# A nanobody against the strand and helices of RelE

The surface this nanobody covers on RelE, an addiction module toxin from Helicobacter pylori, consists of a strand near the N-terminus and the two helices that follow it. It offers backbone groups for hydrogen bonding, a spread of hydrophobic side chains and several charged residues.

The target sequence is: MLMIETSKKFDKDLKILVKNGFDLKLLYKVVENLAKEQPLAPKYKDHPLKGALKDFRECHLKPDLLLVYQIKKQENTLFLVRLGSHSELF

The starting nanobody is: QVQLVESGGGMVQPGGSLRLSCAASGFIPLLSVLSWVRRAPGKGPEWVSYIEVLLGKTIYADSVKGRFTISRDNAKNTLYLQMNSLKPEDTALYYCARSNLLDPFRPNYWGQGTQVTVSS

Modelled complex:
């Protein structure tokens, strides 16, 4: 199981969502699969990002709730970068 | 880089109290668990207590319930263990540890430990 690390921005993103009643089970389920390096179900639309963000991936916890993450295999780490809507992240 | 440094150990008589501190340097993710783990002489590790960083949920080993209290001061980035009604069987090297919330008993960072000795 990969070690889970987060950016400071991700933690700020998460605090806001939790205050607004976000269901943490949605996040925990996806993060658990990612940390175990198991494929996500197709509904999560998991894919690599392009350009300057080519080392990162994105998936959809909800249609407009995105998790941006990176797997740093040599460091045995799942790094969570951002959590939010398209307009908040991009 | 996270560093965990324990302090507050020492020698105390049965029935006494100690407060252990663990100063964390660096960023502590919200999806973490912070733990106190002890190793008595000749024994393997025992999870004494842990606290979830995000929601503050605490868990205690049965052997310490009602006597020990885990807490955290977010402003000082410090974890505490208040130990009351100490018994000789509480004698151990006490470690602070950080784990993933989804795998709390496999720490990724450990302190060096602080010795607690309970004897007459």
């Amino acid at each position: 199981m990969l070690m889970i690390e987060t950016s400071k921005k991700f933690d700020k993103d998460l605090k806001i969502l939790v205050k607004n009643g976000f269901d943490l089970k949605l996040l925990y389920k996806v993060v658990e699969n990612l940390a175990k390096e198991q494929p996500l179900a197709p509904k999560y639309k998991d894919h690599p990002l392009k350009g300057a963000l080519k080392d990162f991936r994105e998936c959809h916890l909800k249609p407009d709730l995105l998790l941006v993450y990176q797997i740093k295999k040599q460091e045995n780490t799942l790094f969570l970068v951002r959590l939010g809507s398209h307009s908040e992240l991009f | 880089q996270v560093q965990l440094v324990e302090s507050g150990g020492g020698m105390v008589q049965p029935g006494g109290s100690l407060r252990l501190s663990c100063a964390a340097s660096g960023f502590i993710p919200l999806l973490s668990v912070l733990s106190w783990v002890r190793r008595a002489p000749g024994k393997g590790p025992e999870w004494v207590s842990y606290i979830e960083v995000l929601l503050g949920k605490t868990i205690y080993a049965d052997s310490v319930k009602g006597r020990f209290t885990i807490s955290r001061d977010n402003a000082k980035n410090t974890l505490y263990l208040q130990m009351n009604s100490l018994k000789p069987e509480d004698t151990a090297l006490y470690y602070c540890a950080r784990s993933n919330l989804l795998d709390p008993f496999r720490p990724n960072y450990w302190g060096q430990g602080t010795q607690v000795t309970v004897s007459s």

All structures here are models, and every effect on binding is a prediction drawn from them, not a measurement. Residues are numbered sequentially along each chain, without an antibody numbering scheme.

At the start, the binder's CDR1 loop lies over target residues from T6 to L14, and CDR2 reaches target L24. CDR3 meets the N-terminal strand and the helix bearing target Y28, V31 and E32. Each mutant is made from the working design, meaning the best so far, and compared with it.

## CDR3 and CDR1 along the strand

N100S, in CDR3, is predicted to leave binding about the same. Binder N100 hydrogen-bonds to the backbone of target L2 and I4 and rests against M3 and I4, whereas serine keeps only the packing against I4. Elsewhere, binder L31 gains contact with target T6, and binder N108 forms a hydrogen bond to target E5, which may offset the loss. The mutation is not kept.

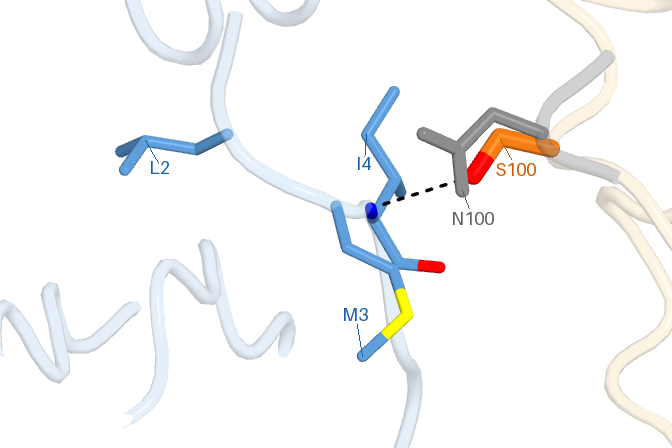
N100S beside target L2, M3 and I4, with the old side chain in gray, the new one in orange and target residues in blue. Only one of the repeated predictions is pictured each time, with dashes for its possible hydrogen bonds; the text follows the consensus of the predictions, so the two can differ.

The CDR3 pair D103R and N108Q is predicted to impair binding severely. In the working design, D103 touches target M1 and N108 touches target M3, but the mutant cannot be placed reliably on RelE. One mutation reverses a charge and the other lengthens an amide side chain, and either could be responsible.

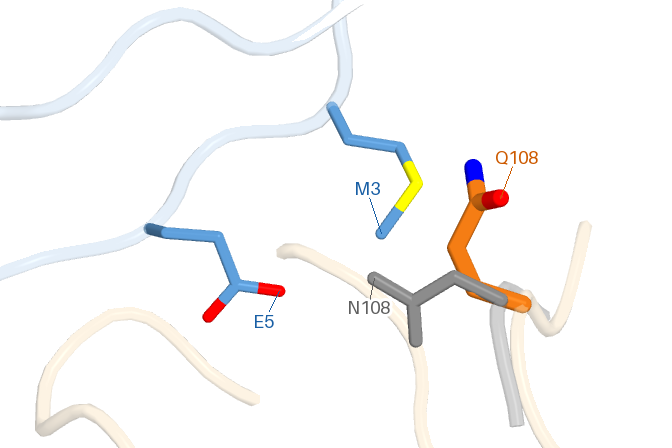
N108Q with target M3 and E5.

With L30W in CDR1 and N100E and N108F in CDR3, the nanobody is predicted to bind far more weakly. Binder L30 normally lies against target D11 and makes a backbone hydrogen bond to it, while binder N100 and N108 line the strand. No dependable complex emerges. All three side chains grow, so crowding is plausible, though its source is unclear.

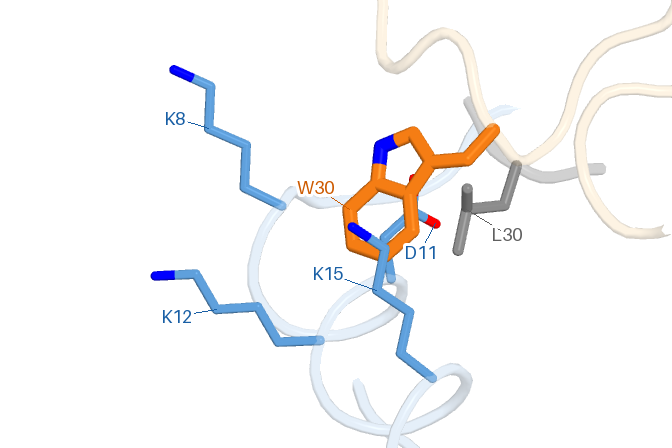
L30W, overlaid on the working design's pose, near target K8, D11, K12 and K15.

Combining P29H in CDR1 with N100S and N108D in CDR3 is predicted to improve binding. Where proline touches only target T6, histidine lies along I4, E5 and T6 and hydrogen-bonds to the I4 backbone. Binder S100 just grazes target I4, and binder D108 keeps the contact with target M3 despite bringing a negative charge near target E5.

The histidine is an attractive explanation, because its ring can form hydrogen bonds that proline's cannot. Still, only N100S has been seen alone, so the gain cannot be assigned to one mutation. All three enter the working design.

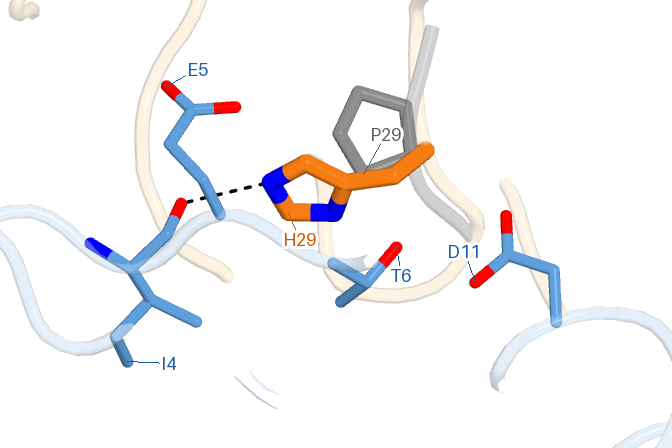
P29H with target I4, E5, T6 and D11.

## Side chains facing the helices and the strand

F27I, in CDR1, is predicted to weaken binding greatly. Binder F27 spreads across target S7, K8 and D11, where the strand gives way to the first helix, and the isoleucine mutant has no trustworthy bound arrangement. A shorter, branched side chain probably cannot cover this surface as a flat ring does. F27 stays.

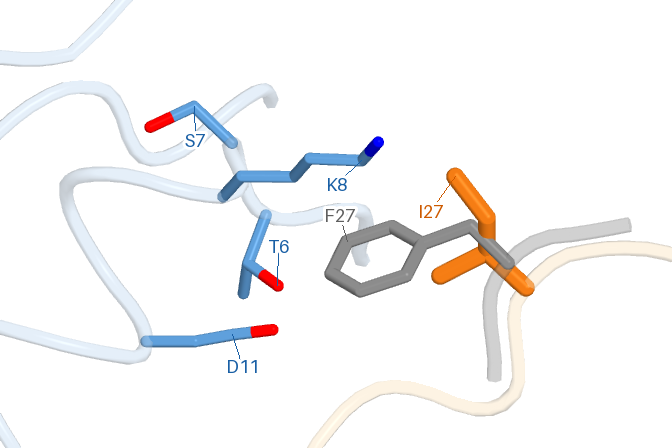
F27I with target T6, S7, K8 and D11.

Much weaker binding is predicted for S100R. The binder's serine makes only glancing contact with target I4, yet with arginine the model finds no convincing fit. A residue that touches little may still have little room, and arginine may be too long for this spot beside the strand.

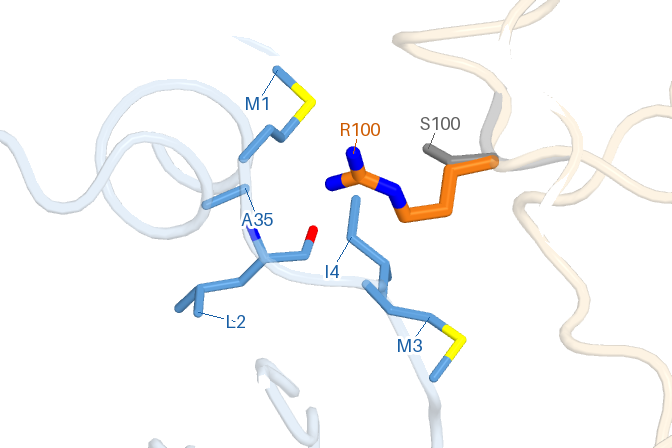
S100R, superimposed on the working design's pose, with target M1, L2, M3, I4 and A35.

S100L is also predicted to impair binding sharply. Leucine might seem a natural partner for target I4, but serine's light contact gives way to an uncertain placement of the whole binder. Since a charged and a nonpolar replacement fare alike, while asparagine and serine are both accommodated, size or shape is the likelier limit. S100 stays.

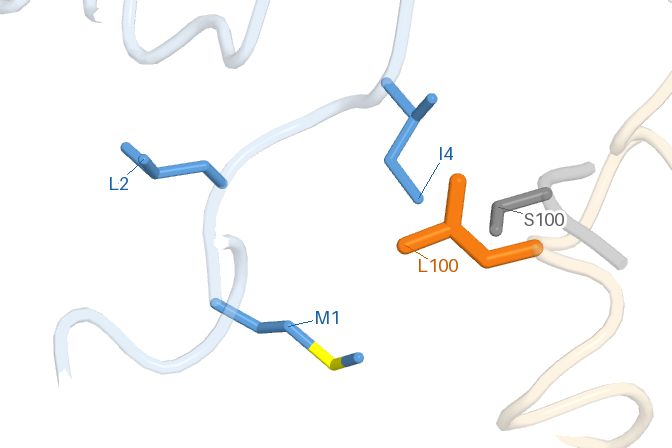
S100L with target M1, L2 and I4.

The CDR3 mutant L102D is predicted to bind much more weakly. Binder L102 nestles among target I4, Y28, V31 and E32, bridging the strand and the second helix. The mutant's contacts cannot be read reliably, but aspartate would presumably shed water to enter a largely hydrophobic site, and face repulsion from target E32 once there.

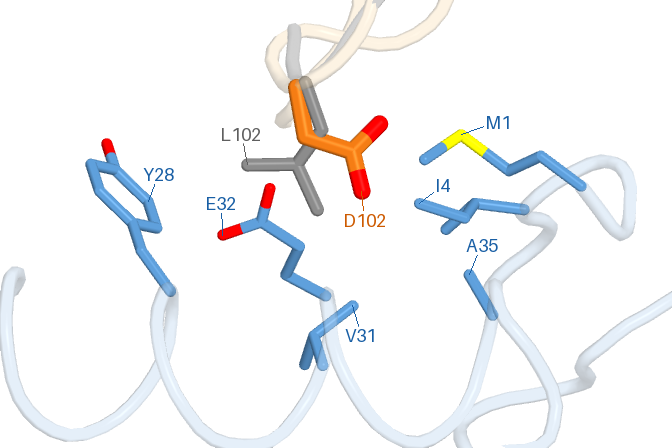
L102D, placed on the working design's pose, among target M1, I4, Y28, V31, E32 and A35.

## CDR1 and its neighbors around target E5 and D11

Together, F27Y, H29R and S100F are predicted to impair binding heavily. The original residues cover the target from I4 to K8, along with D11, and the mutant settles into no clear binding mode. A bulky residue at binder position 100 could be enough to explain this, so we learn little about tyrosine at 27 or arginine at 29.

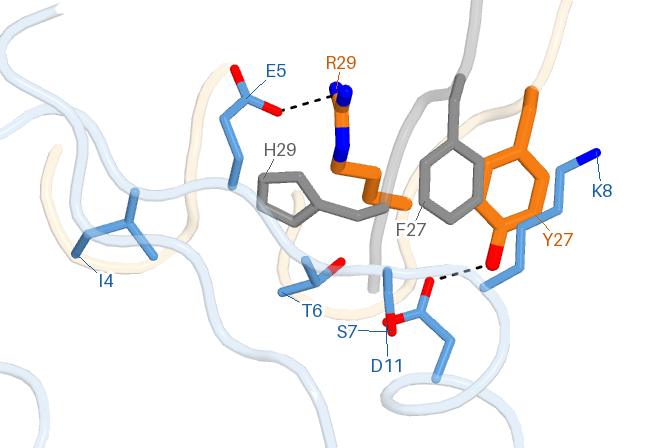
H29R and F27Y with target I4, E5, T6, S7, K8 and D11.

For L30R, the prediction is far weaker binding. In the working design, L30 leans on target D11 and K15 and makes its backbone hydrogen bond to D11. Arginine could in principle pair with that aspartate, but no credible complex results. Repulsion from target K15 or the loss of leucine's nonpolar packing may outweigh any attraction.

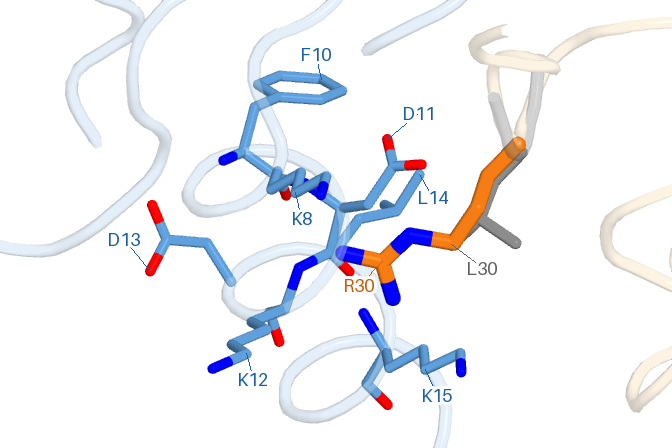
L30R, overlaid on the working design's pose, with target K8 and F10 through K15.

The CDR1 combination F27L, H29F and L30F is predicted to bind much more weakly. It removes the ring lying over target S7 and K8, replaces the histidine bonded to target I4, and adds bulk beside target D11 and K15. The mutant's position is unresolved and the causes cannot be separated, but hydrophobicity alone appears insufficient for this loop.

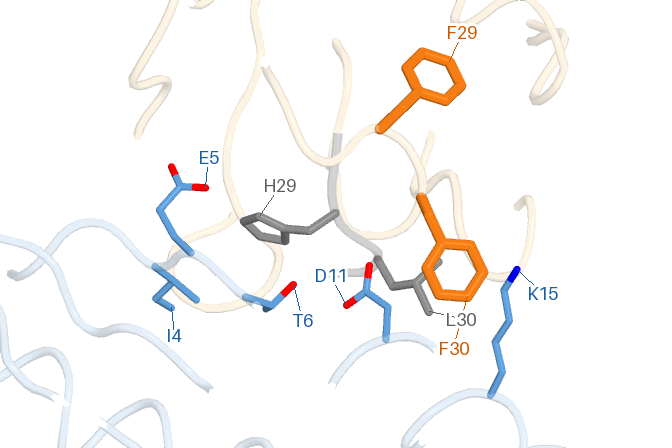
L30F and H29F, superimposed on the working design's pose, with target I4, E5, T6, D11 and K15.

Pairing H29E with R98N, in CDR3, is predicted to impair binding greatly. Binder R98 forms a salt bridge with target E5, which binder H29 also touches. The model gives no firm placement for the mutant. Removing E5's positive partner while adding a negative neighbor is likely unfavorable on both counts, and the working design is unchanged.

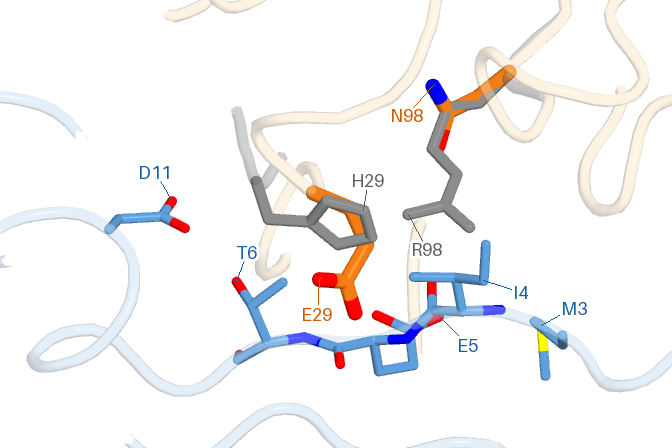
H29E and R98N, placed on the working design's pose, with target M3, I4, E5, T6 and D11.

## The helical surface around target Y28

L101I, in CDR3, is predicted to bind more tightly. Leucine and isoleucine both sit against target Y28, so the contacts do not explain the gain. Branching closer to the backbone may alter the fit against the ring or steady the loop. I101 joins the working design.

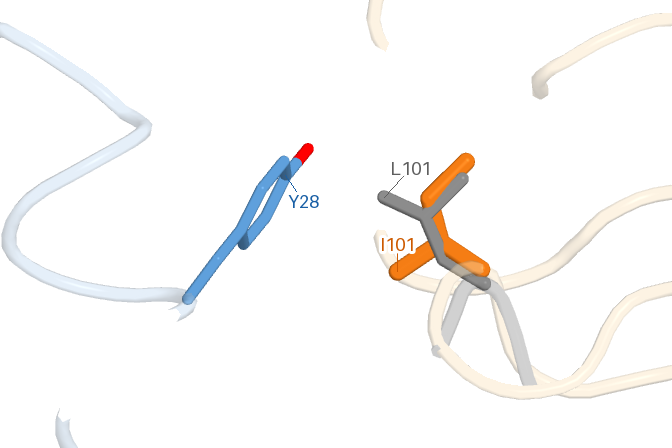
L101I with target Y28.

A mutant carrying L54Y in CDR2 with L102H and Y109D in CDR3 is predicted to bind far more weakly. Beforehand, binder L54 contacts target L14 and L24, binder L102 sits among target M1, I4, Y28, V31 and E32, and binder Y109 brushes target E5. Afterward, no reliable interface can be described. Extra bulk at 54, polarity at 102 and a negative charge at 109 could each contribute.

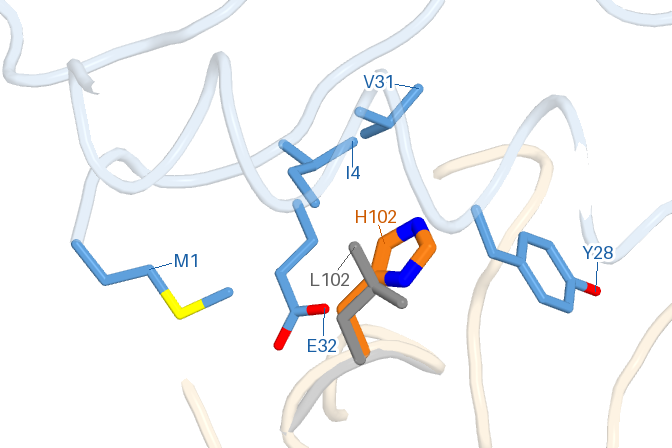
L102H, overlaid on the working design's pose, among target M1, I4, Y28, V31 and E32.

L30Y, L54N and Y109R together are predicted to impair binding, though less drastically. Binder Y30 keeps the backbone hydrogen bond and the contacts with target D11 and K15, and also reaches target L14. Binder N54 trades packing against target L14 and L24 for a hydrogen bond to target Y28. Binder R109, like the tyrosine it replaces, only skims target E5, and binder D103 gains contact with target M1.

The lost hydrophobic packing at 54 may outweigh these additions, though that mutation is not isolated. None of the three is kept.

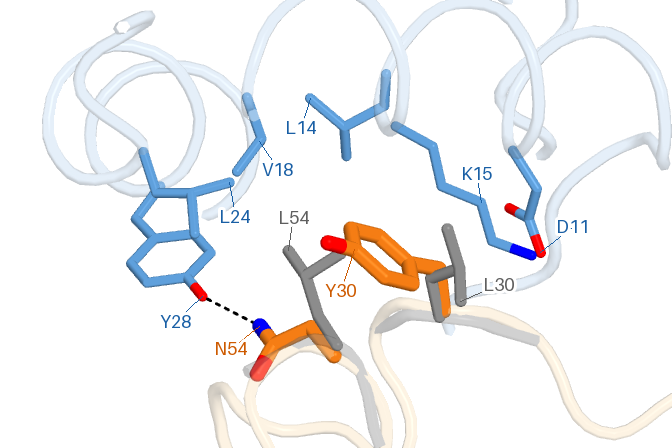
L30Y and L54N with target D11, L14, K15, V18, L24 and Y28.

## The strand and the target's N-terminus

H29E alone is predicted to impair binding severely. Glutamate still touches target E5 but loses histidine's contact with target T6 and its hydrogen bond to the I4 backbone. The salt bridge from binder R98 to target E5 also disappears, while binder L31 gains contact with target L14. A second carboxylate beside E5 probably disturbs the local arrangement, so that one mutation costs a contact in another loop. H29 stays.

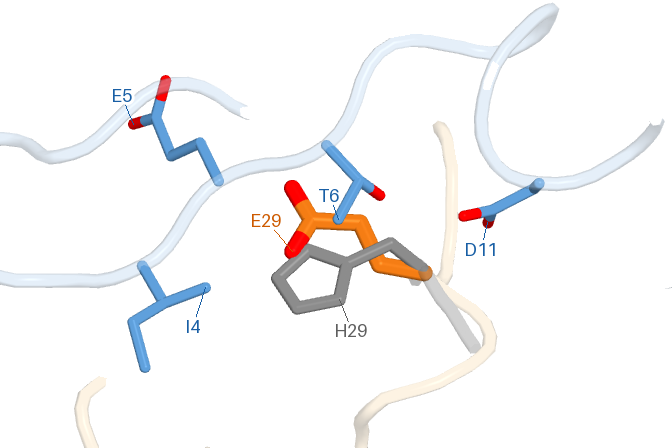
H29E with target I4, E5, T6 and D11.

Tighter binding is predicted for D103A with F105H, both in CDR3. Binder residue 103 only grazes target M1 before and after, and neither side chain at 105 makes lasting contact with RelE. Binder L31 gains contact with target F10, but the mutated sites offer no direct explanation. An effect on loop shape or overall charge is possible. Both mutations are carried forward.

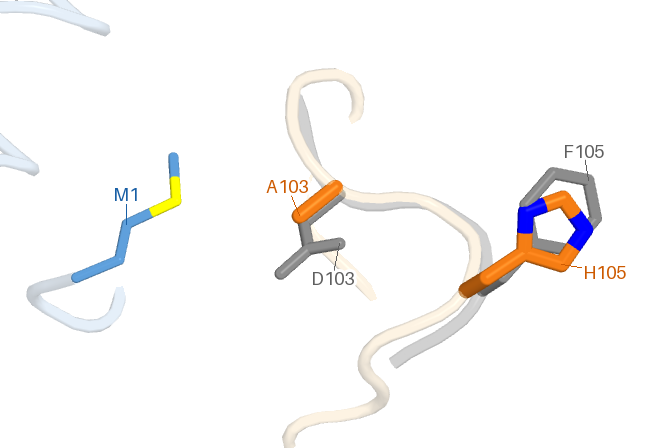
D103A and F105H with target M1.

## The interface as a whole

The best design overall carries P29H, N100S, L101I, D103A, F105H and N108D, and is predicted to bind far more tightly than the starting nanobody, with a confidently modeled interface.

Its sequence is: QVQLVESGGGMVQPGGSLRLSCAASGFIHLLSVLSWVRRAPGKGPEWVSYIEVLLGKTIYADSVKGRFTISRDNAKNTLYLQMNSLKPEDTALYYCARSSILAPHRPDYWGQGTQVTVSS

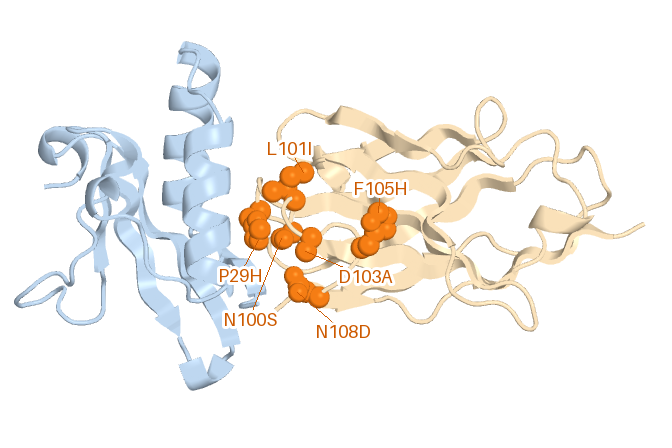
The final complex, with RelE in pale blue, the nanobody in pale orange and the side chains that differ from the start as orange spheres.

Along the target's strand, the predictions favor well-placed polar groups: a histidine at binder position 29 that hydrogen-bonds to the I4 backbone, and an arginine at 98 paired with E5. Binder position 100 suits a compact polar residue such as serine or asparagine. Binder D108 and Y109 add contact with target M3, though their separate value is unknown.

Over the helices, the predictions favor nonpolar side chains of particular shapes. The binder's F27 ring covers target S7, K8 and D11, and its leucines at 30, 31, 54 and 55 cover target F10, D11, L14, K15 and L24. Isoleucine at binder position 101 is preferred to leucine against target Y28, while leucine at 102 fills the site between strand and helix. Binder A103 and H105 are supported only as a pair.

The clearest things to avoid in the binder, according to the single-mutant predictions, are acidic residues at 29 or 102, arginine or leucine at 100, arginine at 30, and exchanging the ring at 27 for isoleucine.